# Side-chain substitutions in a minibinder against an SRPBCC domain protein

The target was a ligand-binding SRPBCC domain-containing protein from Actinomycetes, or possibly one domain of it: MSHPVIVEHSSIAAAEPTDVWTRITDPAGINDELSPLLAMRMPRRMRGTTVDRVPVGEPLGKAPLLLFGVLPVDYDALTIAELEPGRRFHEKSTMLTMHRWEHERTLTAAGPGRTRVHDRLTMELRAPLARLPYGHELARRIVTGLFEHRHRRLARHFAGVVCS

The starting design was a 90-residue minibinder: DEEMRALIAEAKKVARKKGLDPKAVLAGLKRLSMVAFPEVTLEDVGYSEDMSDDEFLVRFYRAMKRKGKGRLFLHFMKFFIAFMDSDDDN

The predicted pose of the binder on its target:
């Protein structure tokens, strides 16, 4: 039986939703959130474009994930399954380690110059890893830590823009 | 500590087999450990700038053991090693 792991994280970015959307859909912004822990090498169908301009519902190809930008540890076989421009995207993907990876990021206005950024991650480990002792707890811990890091990076980006 | 040192040696061996730099793998494991196990602090590890990544991981394991989570950390190492091995890809 499948045993999905679900992780959620919310934070406030000090910017209007439009500015946050522009940042989080830009590959450079995505990689800034991941840095220095991970880098994602965008698949061919995303090169020279943004998340909100790719064909919805179509596989975009495998995006290698590089630990410290140099060590390939996984890939994201990326599909943007749903897109609400300026507000929400829902990625449905597979990875080397997971037969199901879903990332839903939603923006809501939280007052002038403030946006709530909410991430929901759903993952199902492939059978060999799912059967390992602590496999689900380890996956939960790693993804939780990664998205806490991503949110700190994103918040810092906008705090630098606003607070200078 | 012998089991942890054996896992560190195995991680380096698998890294070389896969054409990866063993030093980069250990540096990655060090950082990933801090991300996955925030309950362990640098003070718990007794960290110094001179500390090798091998020693860091051994001391991190000792700190995890003191918190009753030694088995969890050993399986974290095994999880990462299994992931690096391409036999899991298929």
């Amino acid at each position: 039986m499948s045993h999905p792991v679900i992780v959620e994280h919310s934070s406030i970015a000090a910017a209007e939703p439009t500015d946050v959307w522009t940042r989080i859909t830009d590959p450079a912004g995505i990689n800034d959130e991941l840095s220095p822990l991970l880098a994602m090498r965008m698949p061919r169908r995303m090169r020279g474009t943004t998340v909100d301009r790719v064909p919805v519902g179509e596989p975009l190809g495998k995006a290698p994930l590089l630990l410290f930008g140099v060590l390939p540890v996984d890939y994201d076989a990326l599909t943007i399954a749903e897109l609400e421009p300026g507000r929400r995207f829902h990625e449905k993907s597979t990875m080397l380690t997971m037969h199901r990876w879903e990332h839903e990021r939603t923006l809501t206005a939280a007052g002038p110059g403030r946006t709530r950024v909410h991430d929901r991650l759903t993952m199902e480990l492939r059978a060999p890893l799912a059967r390992l002792p602590y496999g689900h707890e380890l996956a939960r811990r790693i993804v939780t830590g990664l998205f806490e890091h991503r949110h700190r990076r994103l918040a810092r980006h906008f705090a630098g823009v606003v607070c200078s | 500590d012998e089991e942890m040192r054996a896992l560190i040696a195995e991680a380096k061996k698998v890294a070389r087999k896969k054409g990866l730099d063993p030093k980069a793998v250990l540096a990655g494991l060090k950082r990933l450990s801090m991300v996955a196990f925030p309950e362990v602090t640098l003070e718990d590890v007794g960290y110094s700038e001179d500390m090798s990544d091998d020693e860091f991981l051994v001391r991190f394991y000792r700190a995890m053991k003191r918190k009753g989570k030694g088995r969890l950390f050993l399986h974290f190492m095994k999880f990462f090693i299994a992931f690096m091995d391409s036999d899991d890809d298929n």

The site on the target was largely hydrophobic. It combined a helical surface (Leu129, Glu137, Leu138, Arg141, Ile142, Gly145), strand residues (Leu67, Val70, Leu71, Val73) and loops bearing Leu37, Phe68, Thr97 and Tyr134. The binder faced it mainly with its second and fourth helices. All structures and binding changes described here are a computational model's predictions, not experimental observations.

## The second and fourth binder helices

The first mutant combined Leu72 to Ser with His75 to Arg in the fourth helix. Leu72 had nestled among the target's Tyr134, Glu137, Leu138 and Arg141, while His75 lay against Pro133 and Tyr134. The result was a large predicted loss relative to the start. Ser72 made no lasting contact, Arg75 kept only Tyr134, and binder Phe37 parted from target Leu138. A small polar serine probably could not fill the leucine's place, although either substitution may have contributed.

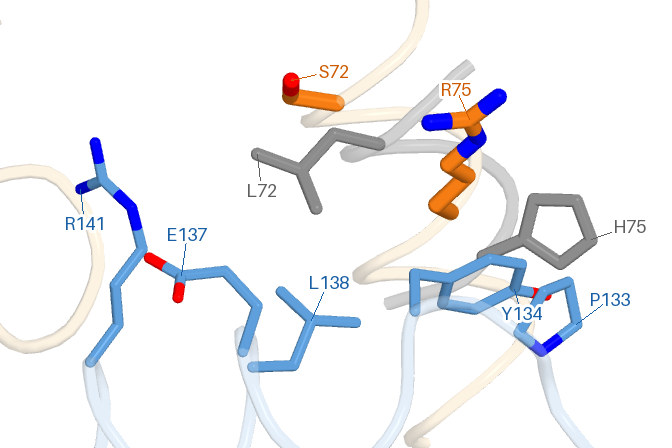
Leu72 to Ser and His75 to Arg, with old side chains in gray, new ones in orange, and target Pro133, Tyr134, Glu137, Leu138 and Arg141 in blue. Each close-up shows one of several predicted models, with close polar atoms joined by dashes; some don't hold up in repeat predictions, and the text doesn't count them.

In the second helix, Arg31 to Phe replaced a side chain that rested on target Phe68. This was expected to reduce affinity sharply. Phe31 reached both Leu37 and Phe68 of the target, but binder Phe80 lost target Leu67. The rigid ring may have disturbed the fit elsewhere despite adding local contact.

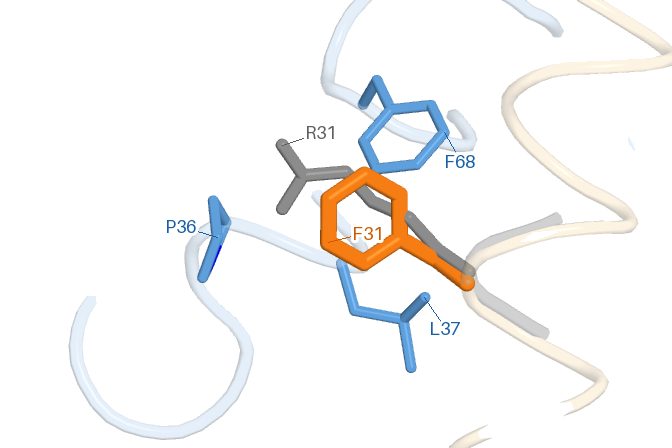
Arg31 to Phe beside target Pro36, Leu37 and Phe68.

His75 to Leu and Phe83 to Ile came together, altering the fourth helix where His75 met target Pro133 and Tyr134 and where Phe83 met Val73 and Thr97. The predicted effect was negative. Leu75 touched target Leu132, Tyr134 and Leu138, and Ile83 kept the old partners. Binder Phe80 gained target Ile142, while binder Phe37 lost Leu138. These contacts offered no clear explanation.

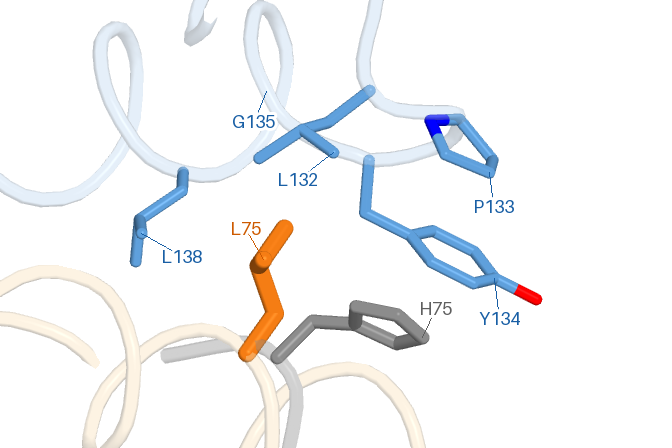
His75 to Leu among target Leu132, Pro133, Tyr134 and Leu138.

Leu72 to Ala, made alone on the starting design, shortened the side chain lying between target Tyr134, Glu137, Leu138 and Arg141. A large predicted loss followed. Ala72 merely grazed Tyr134. Alanine suits helices well, so the likely cause was lost hydrophobic packing, which also fitted the serine mutant.

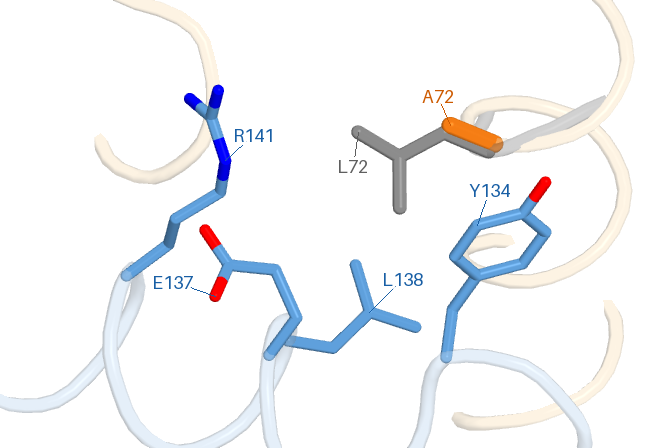
Leu72 to Ala facing target Tyr134, Glu137, Leu138 and Arg141.

Phe83 to Leu removed the aromatic ring that touched target Val73 and Thr97. It was expected to enhance affinity, and this mutant became the best design so far. Leu83 retained Thr97, and binder Ser86 now reached target Leu96. A smaller hydrophobic side chain may have let the end of the helix settle differently. The earlier isoleucine branched differently and came with a second substitution, so it was no direct test of that idea.

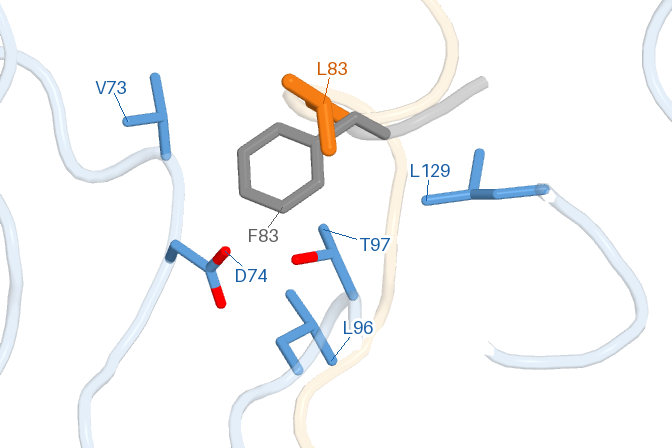
Phe83 to Leu near target Val73, Leu96 and Thr97.

## The binder loop beside the target's strand

With Leu83 in place, Leu20 to Val changed a residue in the loop after the first helix that contacted target Leu71 and Pro72. It brought a predicted gain, making the design with Val20 and Leu83 the best so far. Val20 lay against target Val70 and Leu71. Binder Lys18 gained Leu71, binder Leu29 gained Phe68, and binder Arg31 moved from Phe68 to Pro36. Meanwhile, binder Val25 and Phe37 lost Leu71 and Leu138, respectively. The shorter side chain seemingly allowed the binder to reseat itself.

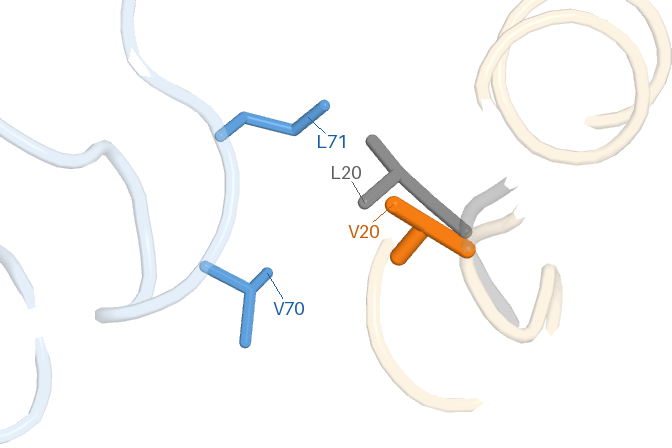
Leu20 to Val by target Val70 and Leu71, with the previous binder superimposed on the new pose.

## Around target Arg141 and along the rim

Ala36 to Val enlarged a second-helix residue that touched target Arg141 and hydrogen-bonded to it through the backbone. Predicted affinity was essentially unchanged, so alanine stayed. Val36 kept the bond, which needs no particular side chain, and added target Ile142. Binder Phe76 lost target Leu138, perhaps offsetting that addition.

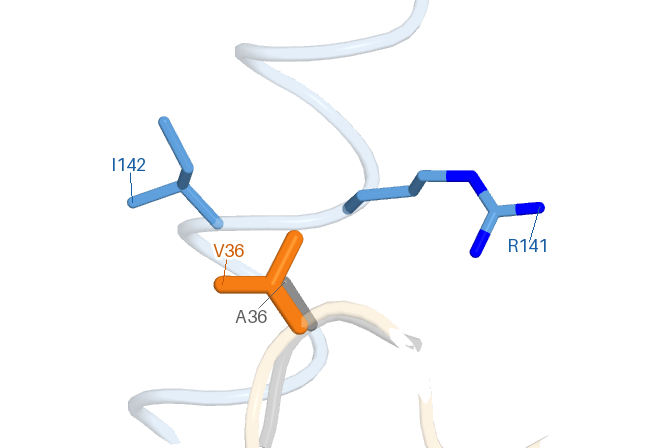
Ala36 to Val next to target Arg141 and Ile142.

In the binder's tail, Asp88 to Glu lengthened an acidic residue that only brushed target Pro72 and Val73. The predicted effect was neutral, and the substitution was not kept. Glu88 found no stable partner, presumably remaining in solvent.

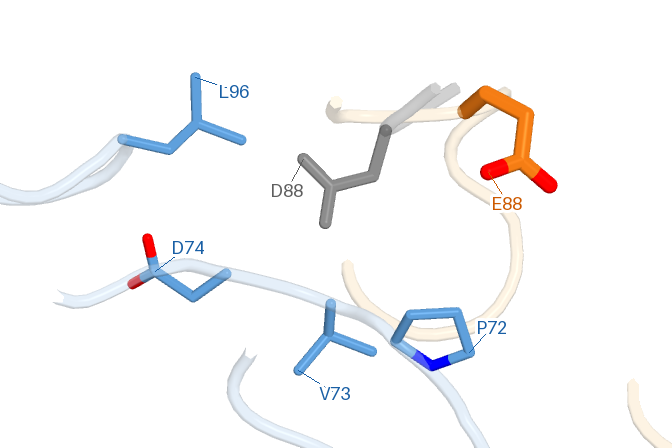
Asp88 to Glu near target Pro72, Val73, Asp74 and Leu96.

Val35 to Ala trimmed a second-helix side chain that met target Leu37 and Gly145. It was expected neither to help nor to hurt, and valine remained. Ala35 still touched Gly145, suggesting that this position's contact with Leu37 mattered little.

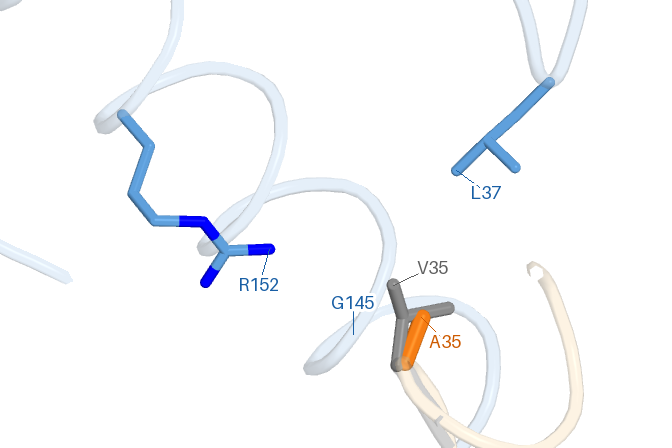
Val35 to Ala with target Leu37, Gly145 and Arg152.

Arg71 to Pro altered a fourth-helix residue leaning on target Tyr134. Predicted binding held level, and the mutant was set aside. Pro71 preserved the contact. Proline often strains a helix, but no net cost was apparent here.

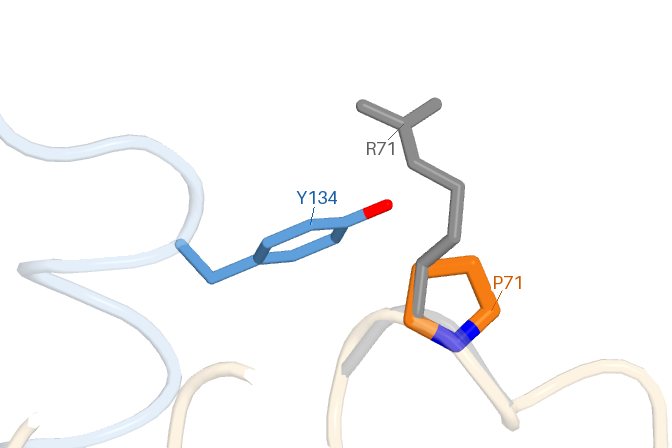
Arg71 to Pro beside target Tyr134.

Val25 to Phe placed a ring in the second helix, where valine now made only glancing contact with target Phe68. Against the best design so far, this was a predicted loss. Phe25 scarcely reached target Leu71. Binder Lys18 and Leu29 lost the contacts acquired with Val20, and Arg31 returned to target Phe68, although binder Leu32 and Phe37 picked up Leu67 and Leu138. The added bulk probably undid part of the earlier reseating.

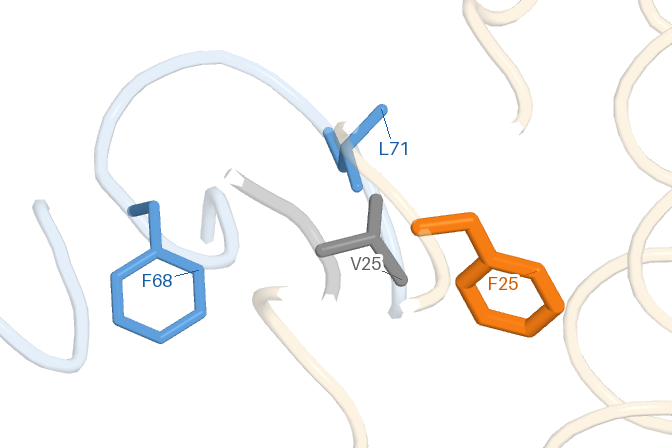
Val25 to Phe near target Phe68 and Leu71.

Asp88 to Arg reversed the charge of the tail residue that skimmed target Pro72 and Val73. No appreciable change was predicted, and aspartate stayed. Arg88 reached target Leu96, but contact from this probably mobile tail seemed to be worth little.

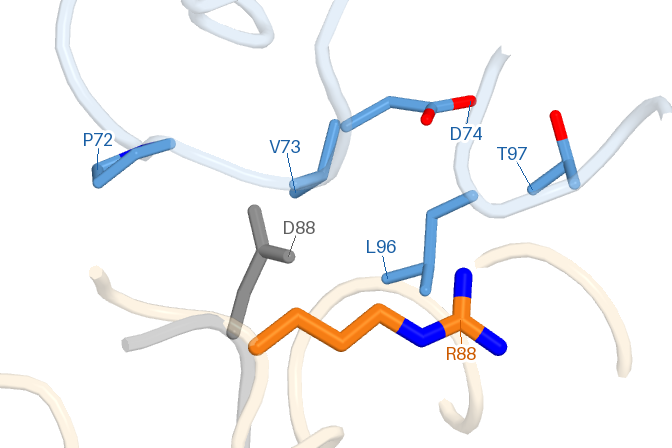
Asp88 to Arg with target Pro72, Val73, Asp74, Leu96 and Thr97.

Ala63 to Glu added a charge to the third helix, at a position with no persistent target contact. Its predicted effect was negligible, and it was not carried forward. Glu63 also stayed clear of the target, which likely explained the result.

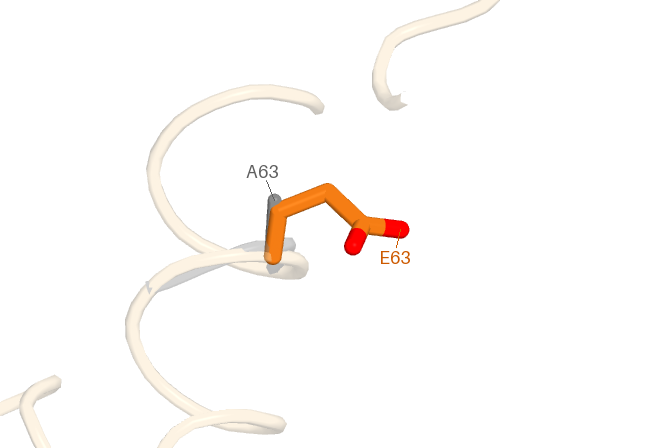
Ala63 to Glu, with no target residue near enough to be shown.

Ala36 to Leu was paired with Asp88 to Ala, changing both the residue hydrogen-bonded to target Arg141 and the tail residue lightly touching Pro72 and Val73. The pair was expected to hurt. Leu36 kept the backbone bond and met target Ile142, Ala88 contacted target Pro72, Val73 and Asp74, and binder Asp89 gained Pro72. However, binder Lys18, Leu29 and Leu32 lost target Leu71, Phe68 and Leu37, respectively. Leucine may have been too bulky where valine had fitted, though neither substitution was tested alone.

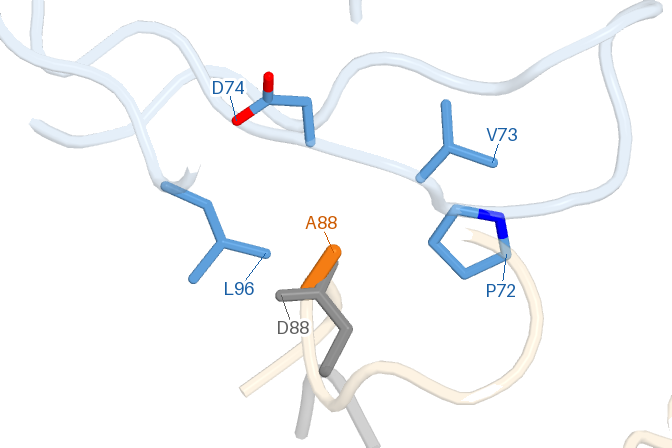
Asp88 to Ala near target Pro72, Val73, Asp74 and Leu96.

## The hydrophobic face of the fourth helix

Phe79 to Leu and Phe80 to Ile replaced neighboring rings in the design carrying Val20 and Leu83. Phe79 had contacted target Leu129 and Ile142, and Phe80 had contacted Leu67 and Ile142. The predicted effect was positive, and both substitutions were kept. Leu79 sat against target Leu129 and Leu138, while Ile80 only brushed Leu67 and Ile142. Binder Leu32 and Met84 lost target Leu37 and Leu67, respectively. Smaller aliphatic side chains may have eased crowding, but the contacts alone did not explain the gain, and it could not be assigned to either substitution.

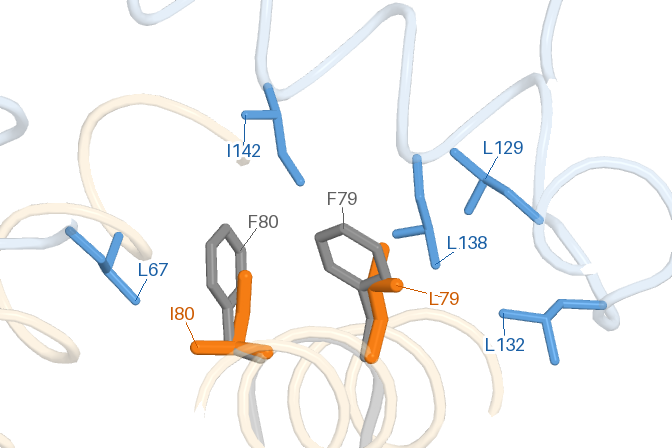
Phe79 to Leu and Phe80 to Ile among target Leu67, Leu129, Leu132, Leu138 and Ile142.

## The interface as a whole

The best design overall carried Val20, Leu79, Ile80 and Leu83, and showed a large predicted gain over the start: DEEMRALIAEAKKVARKKGVDPKAVLAGLKRLSMVAFPEVTLEDVGYSEDMSDDEFLVRFYRAMKRKGKGRLFLHFMKLIIALMDSDDDN

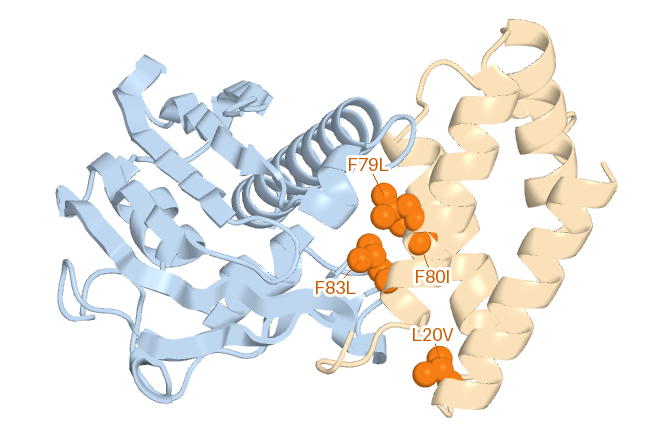
The final complex, with the target in pale blue, the binder in pale orange and side chains that differ from the start as orange spheres.

The predictions favored a substantial hydrophobic side chain at binder position 72, where leucine bridged target Tyr134, Glu137, Leu138 and Arg141. Nearby, the best design held Arg141 through a backbone hydrogen bond from Ala36 and a salt bridge from Glu39, while binder His75 covered Pro133 and Tyr134 and binder Phe76 covered Leu138 and Ile142. The individual worth of these neighboring interactions was not isolated.

Elsewhere, the predictions preferred moderately sized aliphatic residues: valine at 20 against the target's strand, leucine at 83, and leucine and isoleucine together at 79 and 80. The single substitutions tried at 35, 36, 63, 71 and 88 made little difference. The changes to avoid were shrinking Leu72, placing phenylalanine at 25 or 31, and pairing Leu75 with Ile83 or Leu36 with Ala88. Against this target, extra contact at one position was a poor guide to predicted affinity, which seemed to depend more on how the whole binder sat.